# Replacements in a minibinder against a Euryarchaeota thioesterase

The target was a thioesterase from Euryarchaeota.

Target sequence: MRFRVFATLSMPAAAFVGLRIDRIDRNTCVTALPGGWRTQNPFRTMYWAVQGMGAELATGAVPFAISRSMPEKLRMFVVGVESTFTKRAKGKVTFTCENVGSARKAIERSMDTGESVDCDLKSVGRDASGDTVSAWIFKWNFRVLQDR

Starting binder: MKSKLEEMFDMMEEHGLGEPPAPVDKNKNVEERSAEEEKERRKRVRELAKKAKELGNEAALFIAKLALPADDD

All structures and outcomes described here were computed, and none was measured in an experiment.

## Round 1: A67P

A67, in the binder's third helix, only grazed the target's I21. With proline there, predicted binding was much weaker, and the starting design was kept. The variant could not be placed reliably on the target. Proline lacks a backbone amide hydrogen and may have distorted the helix end, where the binder's L66 hydrogen-bonded to the target's I21.

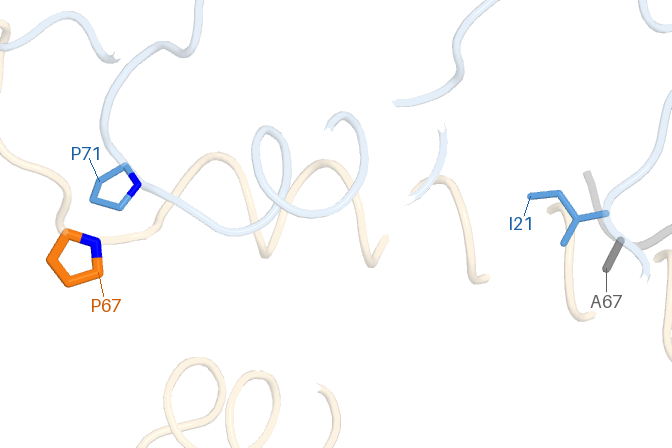
A67P, overlaid on the earlier pose near target I21 and P71, with the old side chain gray, the new one orange and target residues blue. Dashes in these pictures mark polar contacts in a single prediction; the text follows the consensus of the predictions, so the two can differ.

## Round 2: P69Y

P69, in the loop after the binder's third helix, lay just within reach of the target's R20. Tyrosine was predicted to be neutral and was not adopted. Its ring rested against R20, but this fuller contact apparently brought no net benefit.

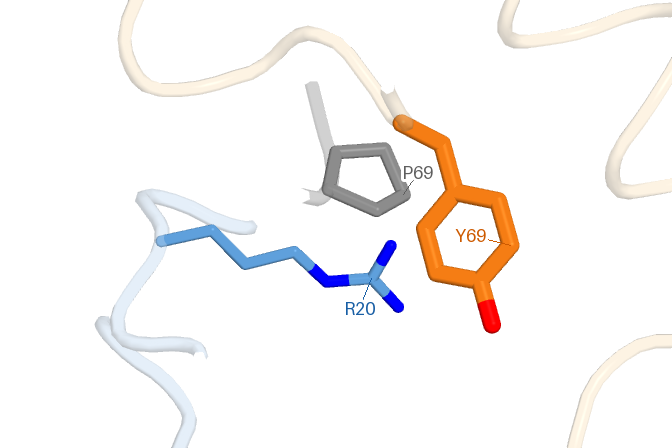
P69Y beside target R20.

## Round 3: A59I

The binder's A59, early in helix 3, sat against the target's A65. Computed binding went down with isoleucine, so alanine stayed. The larger side chain reached the target's A65, R68 and S69, but the binder shifted, and its K4, L5 and M8 lost their respective contacts with target S69, R104 and A65. Branched bulk probably wedged the binder out of its original fit.

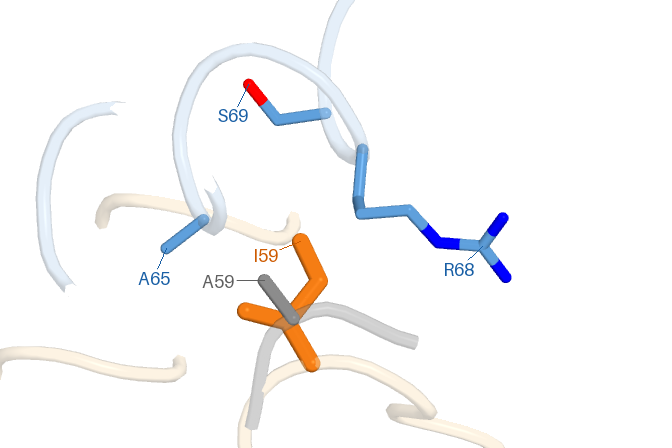
A59I with target A65, R68 and S69.

## Round 4: F9I

F9, in the binder's first helix, lay against the target's D25 and R26. Isoleucine was predicted to be severely damaging and was discarded. No dependable bound arrangement emerged, suggesting that a shorter, branched side chain could not fill the space of the aromatic ring, despite being hydrophobic too.

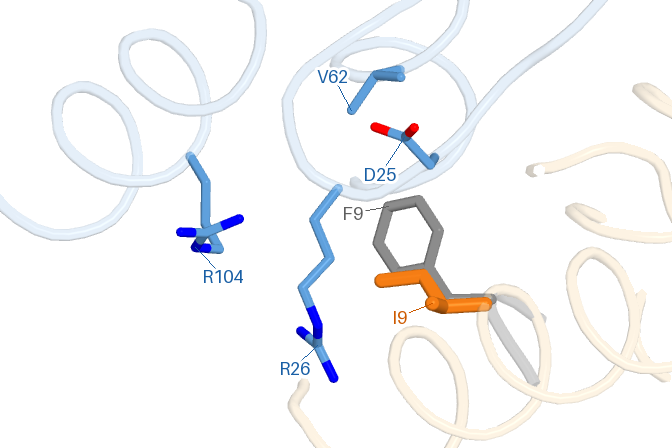
F9I with target D25, R26, V62 and R104.

## Round 5: A59G

This replacement removed the methyl group with which the binder's A59 met the target's A65. Predicted affinity was higher, and the variant became the best design so far.

The backbone of G59 hydrogen-bonded to the target's S69. The binder's M8 and F9 both gained contact with target I66, and F9 also with V62, while F9 left target D25 and the binder's I63 left target I21. Taken with A59I, this suggested a tight spot where less bulk let the binder settle closer to the target helix.

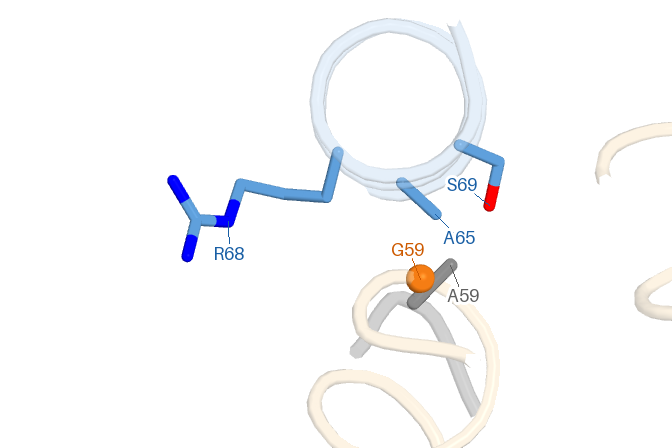
A59G with target A65, R68 and S69.

## Round 6: A67F

The binder's A67, still only brushing the target's I21, was replaced with phenylalanine. Predicted binding was weaker than for the best design so far, and the change was dropped. The ring spread along the target strand from I21 to I24, but the binder's N57 lost its hydrogen bond to target S69. Making room for the ring may have disturbed the fit elsewhere.

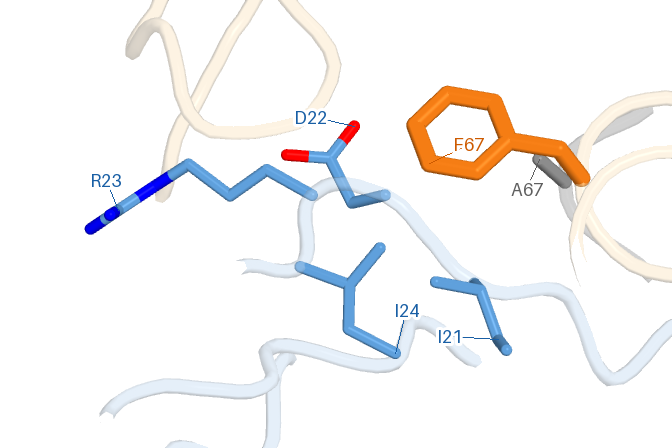
A67F along target I21, D22, R23 and I24.

## Round 7: E31R

E31, in the binder's long loop, formed a salt bridge with the target's R23 but also sat near the negatively charged D22. Reversing its charge was predicted to be tolerated, with no gain, and E31 was retained. Arginine found no lasting partner on the target. Losing an attraction and a repulsion together may have evened out.

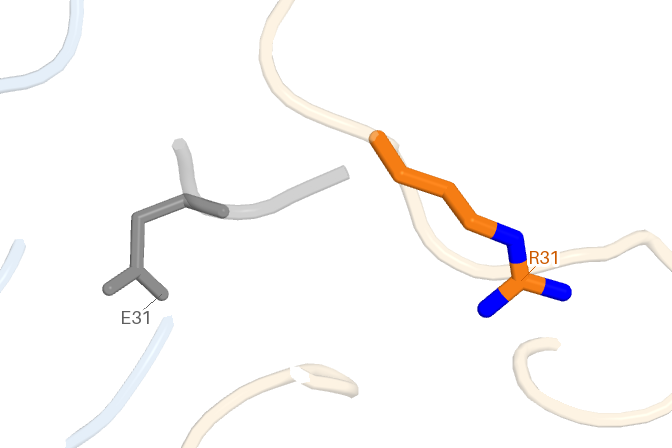
E31R, with the old binder overlaid on the new pose and no target residue near enough to draw.

## Round 8: F62L

F62, in the binder's third helix, nestled against A61, F64 and A65 of a target helix. Leucine left predicted affinity about the same and was not taken forward. It kept the contacts with F64 and A65 and reached the target's F6 in place of A61. A sizeable aliphatic group therefore seemed able to cover this nonpolar patch about as well as a ring.

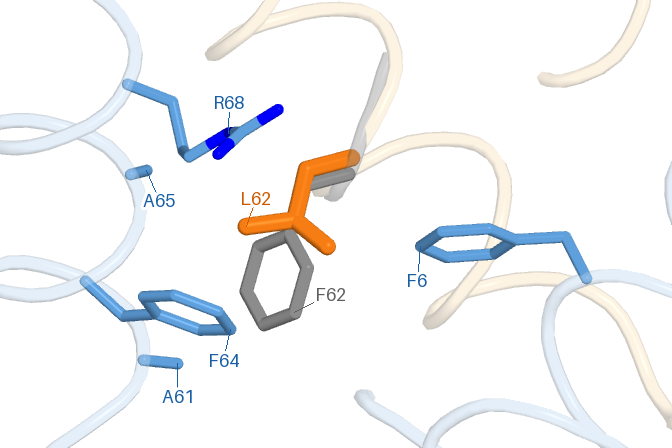
F62L among target F6, A61, F64, A65 and R68.

## Round 9: E58F

E58, at the start of the binder's third helix, leaned on the target's R68 and formed a salt bridge with it. Computed binding hardly moved with phenylalanine, so glutamate stayed. The ring only skimmed target R68 and S69, while the binder's N29 gained hydrogen bonds to the backbone of target D127 and A128. Either the salt bridge mattered little or those bonds compensated.

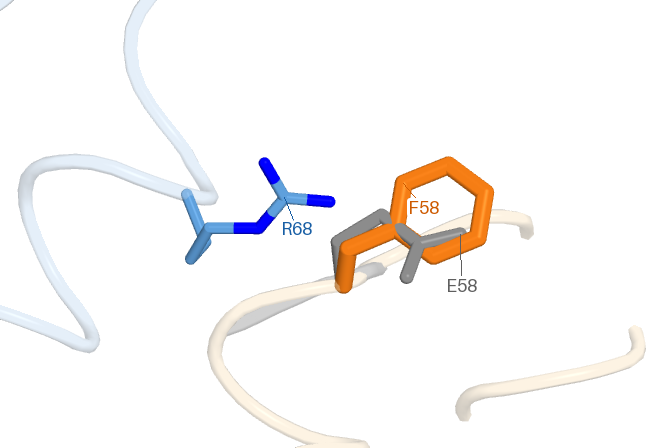
E58F beside target R68.

## Round 10: K65W

K65, in helix 3 of the binder, rested on the target's F3 and F6. Tryptophan was predicted to be neutral and was set aside. It touched both rings and added the target's M1. The hydrocarbon stretch of lysine may already have supplied what this patch needed.

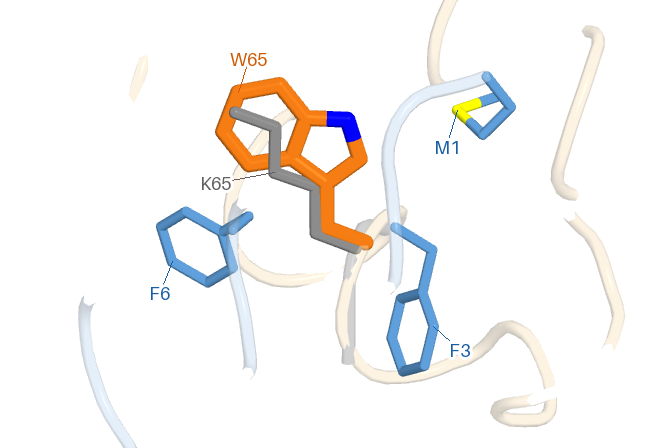
K65W with target M1, F3 and F6.

## Round 11: L17A

L17, in the loop after the binder's first helix, held the target's I24 through both side-chain contact and a hydrogen bond between backbones. With alanine, predicted affinity was far lower, and leucine was kept. The variant had no convincing position on the target. Alanine can form the same backbone bond, so the leucine side chain was probably what secured the loop against the strand.

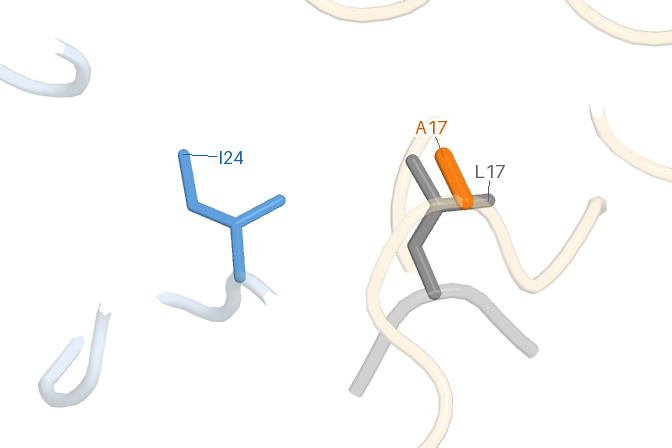
L17A beside target I24.

## Round 12: M1Y

The binder's first residue, M1, lay against the target's M70. Tyrosine was predicted to be strongly deleterious and was rejected. It made no stable contact, and helix 1 sat differently: the binder's M8 and F9 lost target I66, and its M12 lost target D25. That rearrangement may have contributed, although the contacts did not fully explain so large an effect.

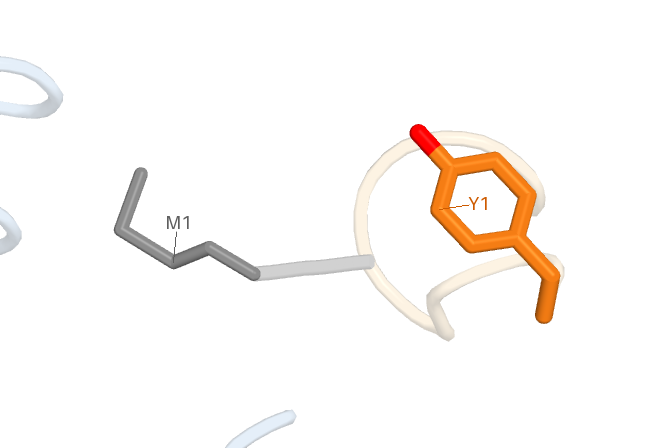
M1Y, with the old binder overlaid on the new pose and no target residue within drawing range.

## Round 13: E19D

E19, in the binder's long loop, had only marginal contact with the target's R23. Predicted binding was essentially unchanged with aspartate, which was not kept. The shorter side chain preserved the charge and the same faint contact, as might be expected at the rim of an interface.

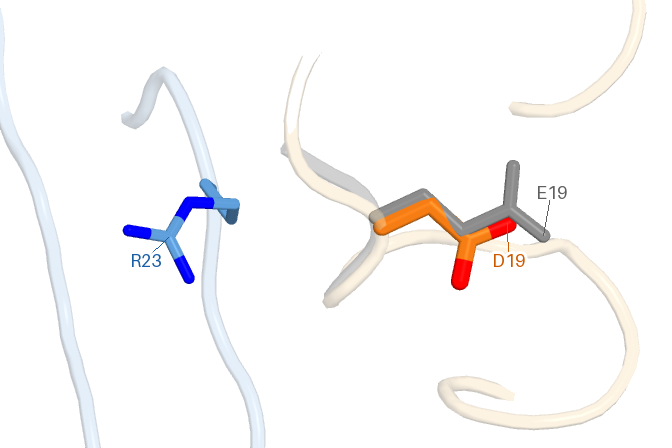
E19D near target R23.

## Round 14: P20K

P20, next along the binder's loop, sat against the target's R23. Computed binding went up with lysine, and P20K joined A59G in the best design so far. K20 still lay against R23, now bringing positive charges close together, and the binder's D73 lost contact with target R2. These contacts did not explain the gain. One possibility was that removing the rigid proline let the loop adopt a better shape.

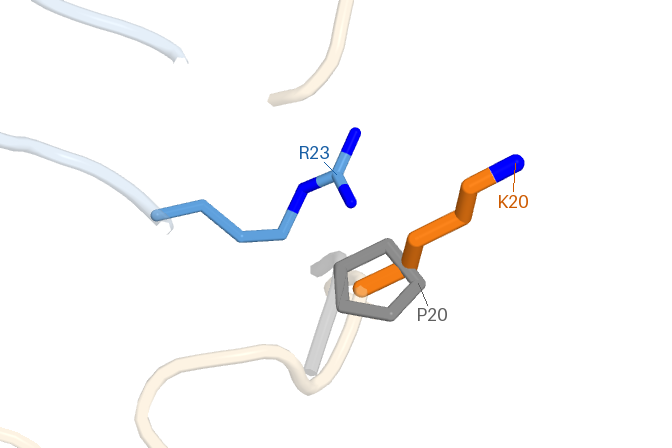
P20K beside target R23.

## Round 15: K28R and R41F

The binder's K28, in the long loop, touched the target's S129, while its R41, in helix 2, sat near the similarly charged target R20. Together, K28R and R41F were predicted to be advantageous, and both were carried forward.

R28 lightly brushed the target's A128, S129 and G130, and F41 did the same with R20, I21 and D22. The backbone of the binder's A67 gained a hydrogen bond to target R20. Relief of repulsion near R20 was a plausible cause, but neither replacement was tried alone, so neither could be credited.

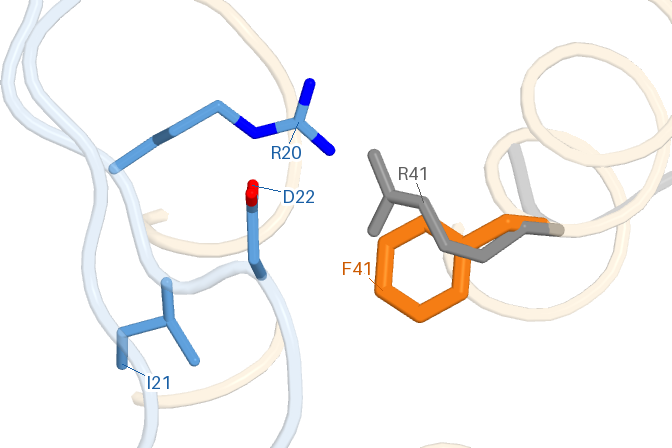
R41F with target R20, I21 and D22.

## Round 16: L17Q

The binder's L17, paired with the target's I24 through backbone and side chain, was changed to glutamine. Predicted binding was far weaker, and leucine remained. Q17 touched target R23 and I24 and hydrogen-bonded to D25, but the backbone bond to I24 was gone. The binder's K65 and L68 also lost target F3. As with alanine, the likely problem was the absence of a substantial hydrophobic partner for I24.

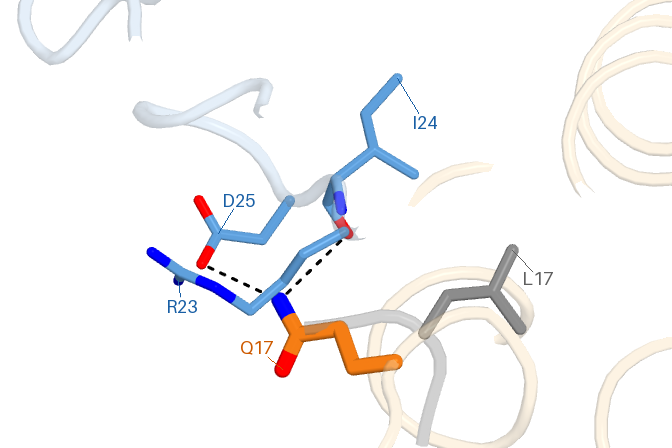
L17Q with target R23, I24 and D25.

## Round 17: F62R

Arginine replaced the binder's F62, which covered the target's A61, F64 and A65. Computed binding went down sharply, and the replacement was discarded. No trustworthy complex was obtained. Since leucine had been tolerated, the probable cause was putting a charge into a nonpolar patch, more than losing the ring.

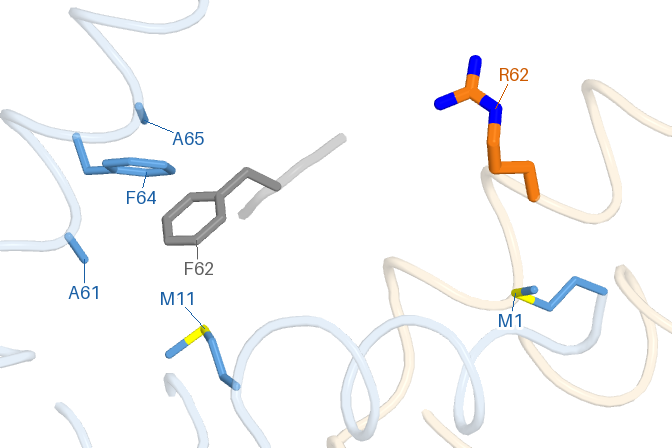
F62R, overlaid on the earlier pose among target M1, M11, A61, F64 and A65.

## Round 18: K4T

K4, in the binder's first helix, rested against the target's S69. Threonine made little difference to predicted affinity and was not adopted. It touched S69 too, suggesting that this contact needed neither the length nor the charge of lysine.

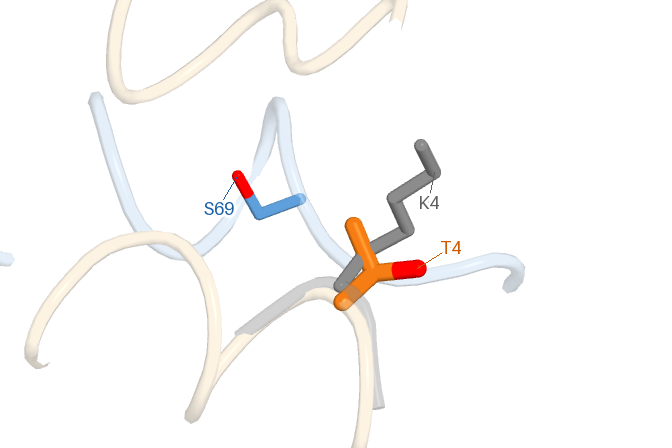
K4T beside target S69.

## The design with A59G, P20K, K28R and R41F

The best design overall came from round 15. Its predicted binding was much stronger than that of the starting design, and its interface was modelled with confidence.

Final binder: MKSKLEEMFDMMEEHGLGEKPAPVDKNRNVEERSAEEEKEFRKRVRELAKKAKELGNEGALFIAKLALPADDD

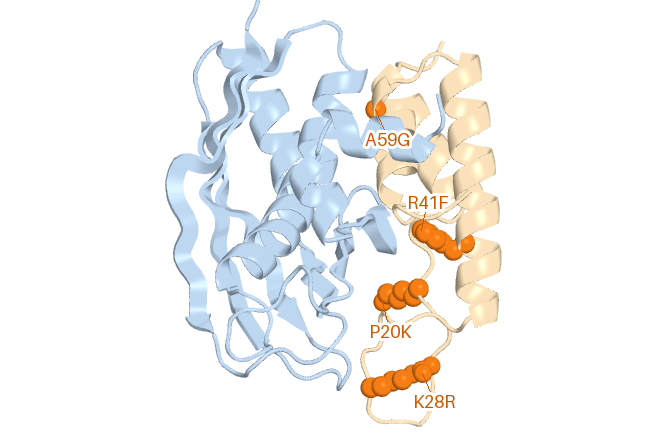
The whole final complex, with the target pale blue, the binder pale orange and the side chains that differ from the start as orange spheres.

## What this target wants from a binder

The predictions favored hydrophobic anchors facing the target's I21 to D25 strand and its A61 to S69 helix. Binder position 9 preferred phenylalanine to isoleucine. Position 17 preferred leucine, with its backbone bonded to target I24, to a small or polar residue. Position 62 accepted phenylalanine or leucine, but not arginine. The binder's L5, M8, M12, I63 and L66 extended this surface, and its E6 and D10 formed salt bridges with target R26, though none of these was varied.

Small residues were favored at the ends of binder helix 3: glycine at 59, and alanine over proline or phenylalanine at 67. Lysine at 20 and the pairing of arginine at 28 with phenylalanine at 41 were also predicted to be beneficial, for less certain reasons. Binder positions 4, 19, 31, 58, 65 and 69 each tolerated the replacement tried.

The predictions argued against cutting the anchors down or making them polar, against bulk at 59 or 67, and against tyrosine in place of the binder's M1. Adding contacts with a larger side chain was not enough, in itself, to raise predicted affinity.